Researcher: The target is a glutathione S-transferase N-terminal domain-containing protein from Acidobacteriota: MANIKMYTTTWCGDCRSAKRFLRERGISYEEINIEEQEGAAEYVMSVNGGKRKVPTFEIDGRAFDLSPYDERKLRDELGLL

The starting binder is an antibody Fv: VH: QVQLQQSGADLVRPGASVKLSCTASGFTSTKNFFHWVKQRPEQGLEWIGRIYLGDGDTKYAPKFQDKATLTADTSSNTAYLQLSSLTSEDTAVYYCGRAHVINSWGQGTTLTVSS VL: DIVMTQSQKLMSTSVGDRVSITCKASQIVYFIVAWYQQKPGQSPKPLIYLASNRFTGVPDRFTGSGSGTDFTLTINNVQSDDLADYFCLQTFQDPNTFGAGTKLELK

A model of the two together, with the target as the first chain:
């Protein structure tokens, strides 16, 4: 599995749902809080048409958001059944 | 792993139009950015623009805004670059690239504009 | 438009050396910079994204660093196969813009 980065905020329901999905499957990821890391919010906006959508995932240069959370989209993007 | 297959080389006359294609395969998601990039001998790489396959949203570099038209067919996972009013300045290799930070490149399409 | 400047057009090196290729943005681009390798007659190959992350399959002798406006691609233990052009790209702001490239040749 490629290295997964998840851009989040502290209080984010969709982020919690995505983390639960990954935790239940033992899938590791790097969490980046866009309120704490310089440039992270700007990156998230750059891949989301100027909008601060969280969670936003980055995998090997490819980015997608789950705002709102969508399990099927997450499965498809990760190549899971 | 995503593979990008571009249409074959083309030889066209000045004043004509051409439509180049780029088809993605080998991935689980069809919605992503496709970029088009021009490369002339000894002149490096120039970004033409991008299209998002999901909703068809396009962005163009100002110098290509009146030259290029980007379209897409989500069902076939194919992006298109149409170049109009061709001149010798349009002779180049054209690449497609995928994802916001280009993580995959097509093999290139050589376009020759000659009288 | 953000100009990406690669101040060295040509660099000569030897197998086993460490080489650093630089790229400077005319405006802040945070970390939203990628590096590509291109050999004659071939399409670009991805090396580094978001300033410091290697794309899948890229050898660990390639490293990227920098943020803001100043970026560096470092090749450790240069191999003969590393003879190529190297380009930076910013995708933070439209139009996206490439550096003019740095050609790496072996002595």
């Amino acid at each position: 599995m490629a290295n997964i980065k998840m851009y989040t905020t502290t209080w984010c329901g969709d982020c919690r749902s995505a983390k639960r999905f990954l935790r239940e499957r033992g899938i590791s990821y790097e969490e980046i809080n866009i309120e704490e890391q310089e440039g992270a919010a700007e990156y998230v906006m750059s891949v989301n048409g100027g909008k601060r959508k969280v969670p936003t995932f980055e995998i090997d240069g490819r980015a997608f958001d789950l705002s709102p959370y969508d399990e099927r989209k997450l499965r498809d993007e990760l190549g899971l059944l | 792993q995503v593979q990008l297959q571009q249409s074959g080389a083309d030889l066209v006359r000045p004043g004509a139009s051409v439509k180049l294609s780029c088809t993605a395969s080998g991935f689980t998601s069809t919605k992503n950015f496709f970029h088009w990039v021009k490369q002339r001998p000894e002149q490096g790489l120039e970004w033409i623009g991008r299209i998002y396959l999901g909703d068809g949203d396009t962005k163009y570099a100002p110098k290509f805004q009146d030259k290029a038209t980007l379209t897409a067919d989500t069902s076939s996972n194919t992006a298109y670059l149409q170049l109009s009013s061709l001149t010798s300045e349009d002779t180049a290799v054209y690449y497609c690239g995928r994802a916001h930070v280009i993580n995959s490149w097509g093999q290139g399409t050589t376009l020759t504009v000659s009288s | 438009d953000i100009v990406m400047t690669q101040s060295q057009k040509l660099m000569s090196t030897s197998v086993g050396d460490r080489v650093s290729i630089t790229c400077k943005a005319s405006q802040i681009v945070y970390f939203i910079v990628a590096w590509y390798q291109q050999k004659p007659g071939q399409s670009p190959k991805p090396l580094i994204y978001l300033a410091s992350n290697r794309f899948t399959g890229v050898p660990d002798r390639f490293t990227g660093s920098g943020s803001g406006t100043d970026f560096t691609l470092t090749i450790n233990n240069v191999q003969s196969d590393d003879l190529a052009d190297y380009f930076c790209l910013q995708t933070f702001q439209d139009p996206n813009t490439f550096g003019a490239g740095t050609k790496l040749e072996l002595k």

Where does it sit?

Modeller: Across a target helix bearing E42, Y43, S46 and V47, and the D60–G61 loop between strand residues E58 and R62, reaching E77 on another helix. HC and LC mark the binder's heavy and light chains, each numbered sequentially. Every structure and binding outcome here is computed, not measured.

Researcher: The first variant combines HC K31S, LC Y49V and LC N96H. Of the old residues, only framework LC Y49 makes steady contact, hydrogen-bonding to target E58 and resting against E58, D60 and G61. Is the predicted hold firmer?

Modeller: Yes, far firmer, and this becomes the working design. HC S31 hydrogen-bonds to target E77, LC V49 only grazes E58 and G61, and LC H96 makes no steady contact. HC H100 gains a backbone hydrogen bond with target G61. Removing the bulky tyrosine may let CDR-H3 settle closer, but no substitution can be credited alone.

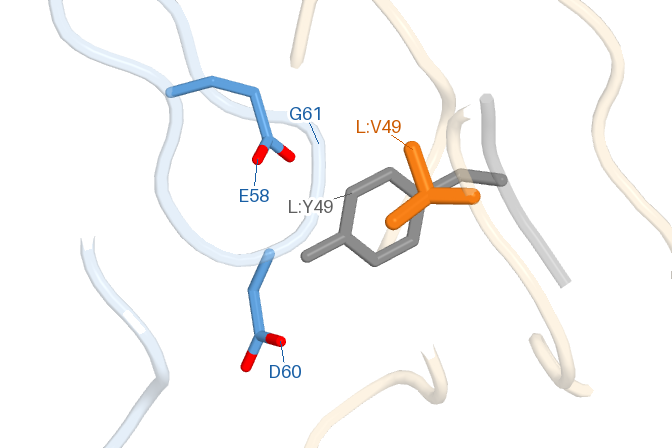
LC Y49V beside target E58, D60 and G61, with the old side chain gray, the new one orange and target residues blue. Throughout, dashed lines are the polar contacts of just the one model drawn; the text follows the consensus of the predictions, so the two can differ.

Researcher: LC Y30, in CDR-L1, lies against target E38, G39 and E42. Does Y30F strengthen binding?

Modeller: No, predicted binding stays about the same, so tyrosine remains. Phenylalanine still covers G39 and E42, suggesting that the hydroxyl adds little.

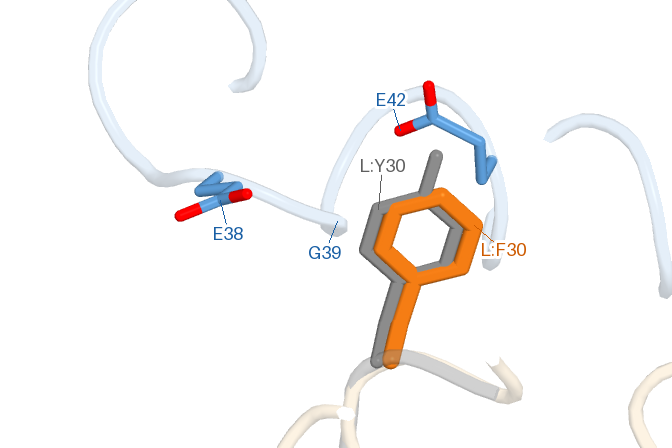
LC Y30F beside target E38, G39 and E42.

Researcher: HC V101, in CDR-H3, touches target G61 and pairs with its backbone. Is V101I bad news?

Modeller: Yes, binding is predicted to weaken. Isoleucine keeps the backbone bond but loses the packing, and HC H100 loses its own bond to G61, while LC V49 moves against D60 and G61. The extra methyl probably disturbs a close fit.

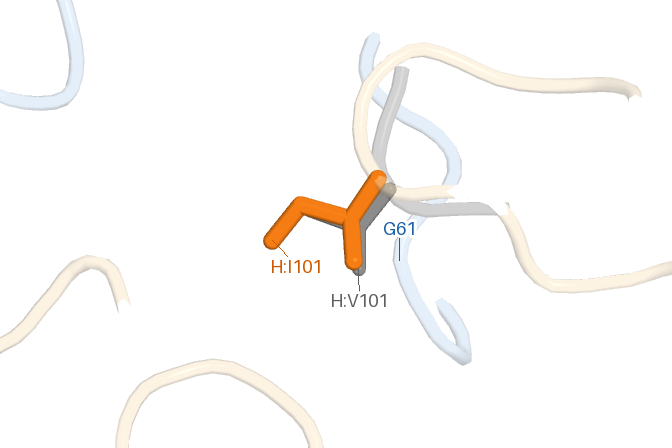
HC V101I beside target G61.

Researcher: LC F55, in CDR-L2, rests on target D60. What consequence does F55S have?

Modeller: Predicted binding becomes much weaker. The variant has no reliable pose, so its contacts are unknown. A small polar side chain presumably cannot replace the ring's broad surface.

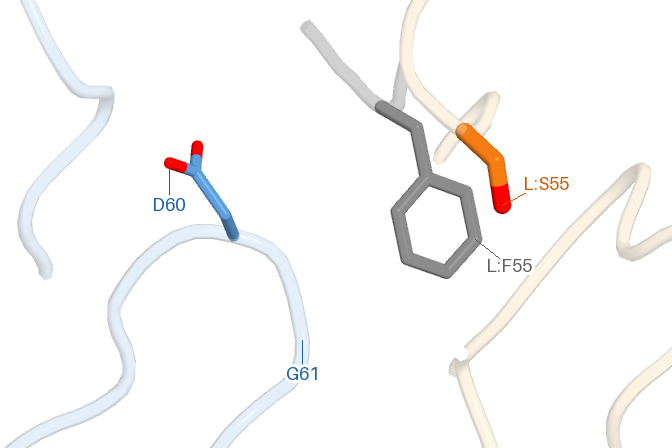
LC F55S beside target D60 and G61.

Researcher: LC T91, in CDR-L3, just brushes target S46. Is the T91Q variant a poorer binder than the working design?

Modeller: Yes, far poorer in the prediction. Glutamine finds no steady contact, LC V49 shifts against target D60, and the bond between HC H100 and target G61 disappears. The longer side chain may push neighbouring loops out of place.

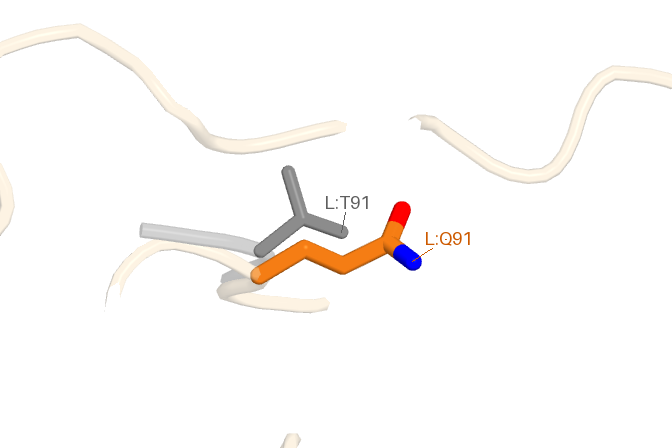
LC T91Q, with no target residue near enough to draw.

Researcher: Next come HC A99P, LC Y30K and LC T56N together. HC A99 touches target R62, LC Y30 covers E38, G39 and E42, and LC T56 hydrogen-bonds to D60 through backbone and side chain. Does this variant bind better or worse?

Modeller: Far worse, as modelled, with no dependable pose. Proline could strain CDR-H3, lysine removes a ring, and asparagine may not reproduce threonine's bonding, but their effects cannot be separated.

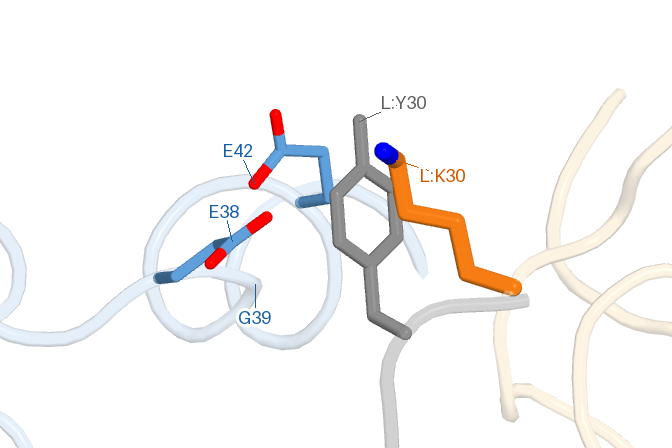
LC Y30K beside target E38, G39 and E42.

Researcher: With LC F55L replacing the ring on target D60, does the binder hold on more firmly?

Modeller: No, the predicted hold is much looser. Leucine still touches D60, and new contacts join HC N103 to target G61 and LC N53 to target E58. However, HC H100 and V101 both lose their backbone bonds to G61. Hydrophobicity alone seems insufficient; the flat ring may help align the interface.

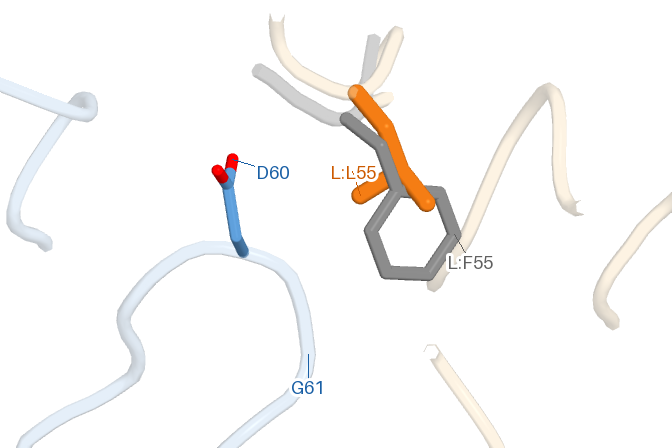
LC F55L beside target D60 and G61.

Researcher: HC H100 sits against target V47 and bonds to the G61 backbone. Does H100P strengthen binding?

Modeller: No, computed binding gets much weaker, and no convincing pose emerges. Proline has no amide hydrogen to donate and restricts the backbone, which probably suits this stretch of CDR-H3 badly.

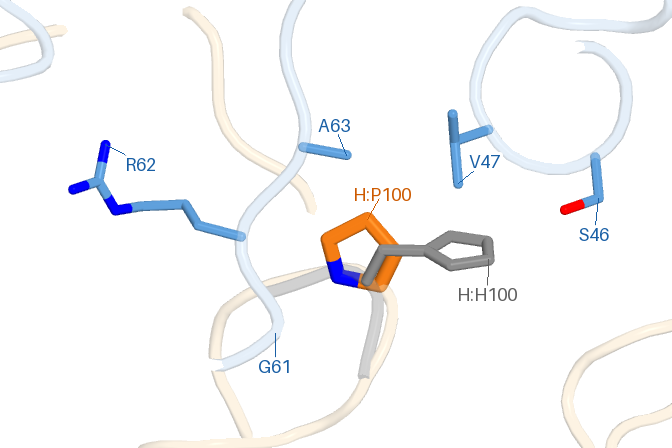
HC H100P, laid onto the earlier design's pose, beside target S46, V47, G61, R62 and A63.

Researcher: HC F27 lies on target R62, LC V49 grazes E58 and G61, and LC R54 grazes D60. Is combining HC F27L, LC V49I and LC R54G bad news?

Modeller: Yes, predicted binding falls. HC L27 has no steady contact, LC I49 presses on target D60, and LC G54 still skims it. HC N32 loses contact with target R62, and HC R98 now lies near that like charge. Poorer surroundings for R62 may contribute, though no single substitution can be blamed.

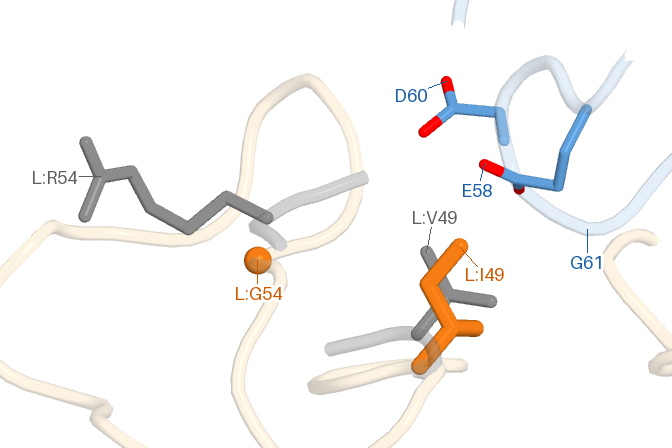
LC V49I and R54G beside target E58, D60 and G61.

Researcher: What consequence does HC F27Y have, given that CDR-H1 ring's contact with target R62?

Modeller: Essentially none for predicted binding, so phenylalanine stays. Tyrosine instead hydrogen-bonds to the backbone of target D76 and E77 and touches G79, apparently an even trade.

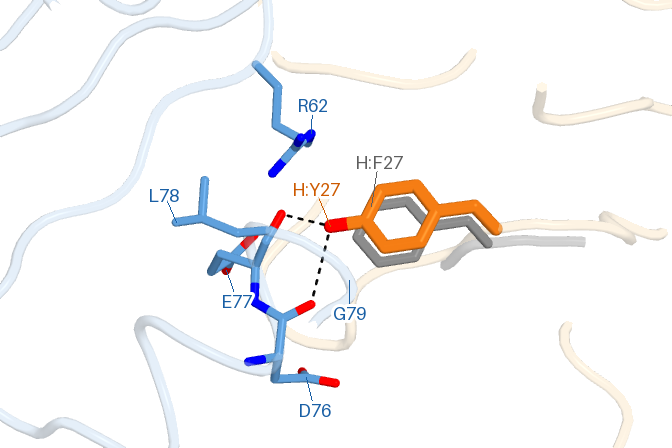
HC F27Y beside target R62, D76, E77, L78 and G79.

Researcher: LC F55G removes the side chain resting on target D60. Is that variant a poorer binder?

Modeller: Yes, it is predicted to be far poorer, and its placement is unreliable. Serine, leucine and glycine all fall well short here, which points to a need for the aromatic ring.

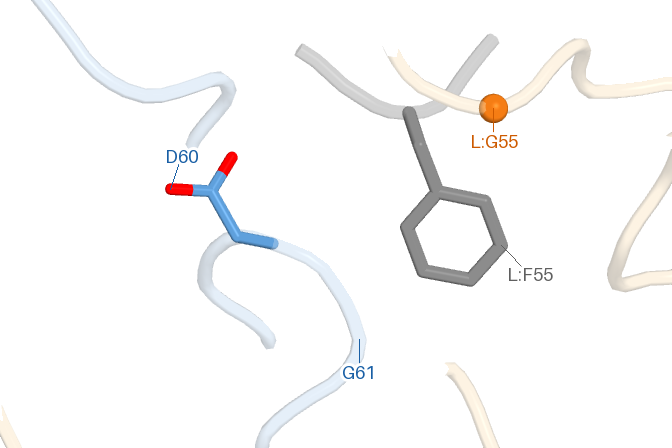
LC F55G beside target D60 and G61.

Researcher: HC N103, in CDR-H3, hydrogen-bonds to the backbone of target D60. Does N103P bind better or worse?

Modeller: Much worse, by prediction, with no trustworthy pose. Proline cannot donate that bond and may also bend the loop away from the target.

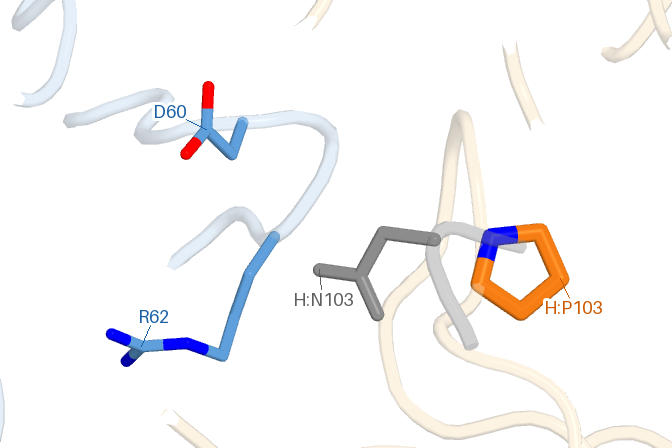
HC N103P beside target D60 and R62.

Researcher: HC A99 sits against target R62. With A99K, is the hold firmer?

Modeller: No, the modelled hold is far weaker. Lysine still touches R62 but brings a positive charge beside it. HC N32 loses its contact with R62, and HC S29 its hydrogen bond to target E77. Repulsion and crowding are both plausible causes.

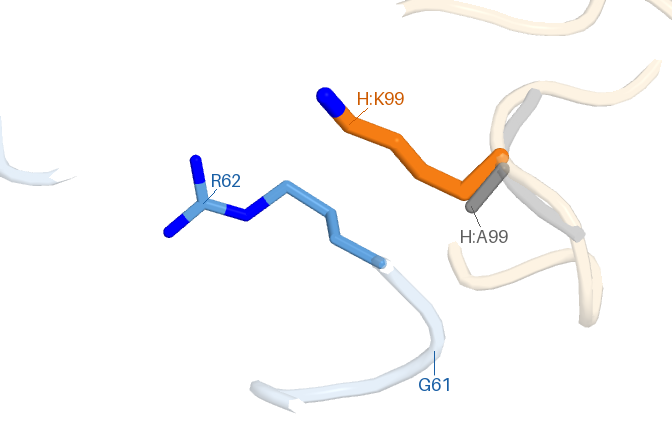
HC A99K beside target G61 and R62.

Researcher: LC F92, in CDR-L3, leans on target E42. Does F92L strengthen binding?

Modeller: Yes, it strengthens predicted binding, and this variant becomes the working design. Leucine also leans on E42, so the contacts do not explain the gain. The smaller side chain may simply fit the helix more easily.

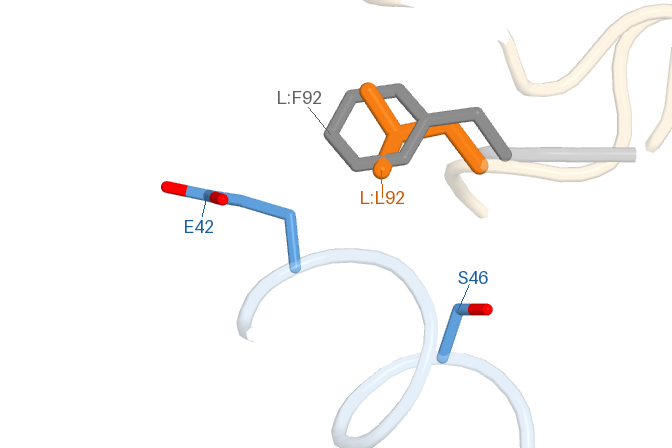
LC F92L beside target E42 and S46.

Researcher: HC F33 has no steady contact, LC F31 covers target G39, A40 and Y43, and LC T91 brushes S46. Is combining HC F33I, LC F31Y and LC T91S bad news?

Modeller: Neither good nor bad in the prediction, so none is kept. HC I33 makes no steady contact, and LC S91 still brushes target S46. LC Y31 keeps G39 and A40 and hydrogen-bonds to target Y7, but loses Y43, while LC Y30 gains a bond to E42. Gains and losses may cancel.

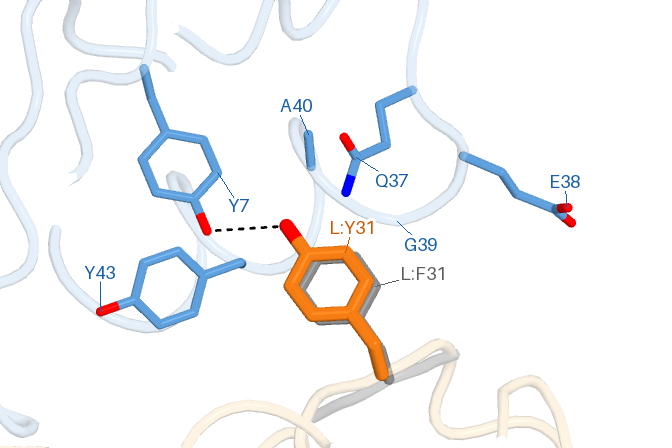
LC F31Y beside target Y7, Q37, E38, G39, A40 and Y43.

Researcher: HC Y52, in CDR-H2, has no steady target contact. What consequence does Y52R have?

Modeller: Predicted binding becomes stronger, and the substitution is kept. Arginine only grazes target V47, but HC F27 now touches E77 and HC N32 hydrogen-bonds to the A63 backbone. The benefit may be indirect, through a better-seated CDR-H1.

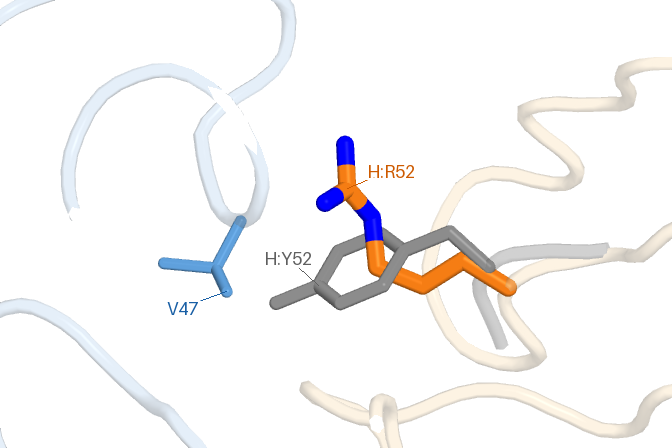
HC Y52R beside target V47.

Researcher: Which design comes out best overall?

Modeller: That one, carrying HC K31S and Y52R with LC Y49V, F92L and N96H. It is predicted to bind far better than the start, with a confidently modelled interface.

Its sequence is: VH: QVQLQQSGADLVRPGASVKLSCTASGFTSTSNFFHWVKQRPEQGLEWIGRIRLGDGDTKYAPKFQDKATLTADTSSNTAYLQLSSLTSEDTAVYYCGRAHVINSWGQGTTLTVSS VL: DIVMTQSQKLMSTSVGDRVSITCKASQIVYFIVAWYQQKPGQSPKPLIVLASNRFTGVPDRFTGSGSGTDFTLTINNVQSDDLADYFCLQTLQDPHTFGAGTKLELK

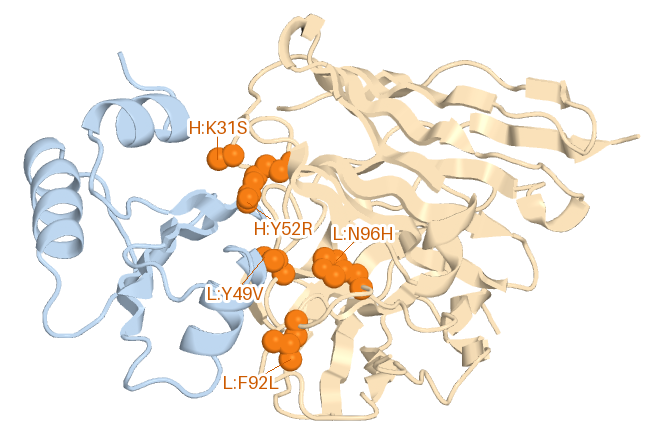
The whole final complex, with the target pale blue, the binder pale orange and side chains that differ from the start as orange spheres.

Researcher: What does this target want from a binder?

Modeller: The predictions favor a close fit around target D60 and G61: backbone bonds from HC H100 and V101, hydrogen bonds from HC N103 and LC T56, and an aromatic ring at LC 55. Beside target R62, they favor small, uncharged alanine at HC 99, with either phenylalanine or tyrosine at HC 27. Serines at HC 29 and 31 reach target E77, although neither is tested alone.

Along the target helix, the favored design places rings at LC 30 and 31, leucine at LC 92 and a short side chain at LC 91, with arginine at HC 52 on the edge. The predictions argue against proline in CDR-H3, lysine beside target R62, added bulk at HC 101 or LC 91, and losing the LC F55 ring. Extra hydrogen bonds do not always help, while each variant that loses the bond between HC H100 and target G61 is predicted to bind worse.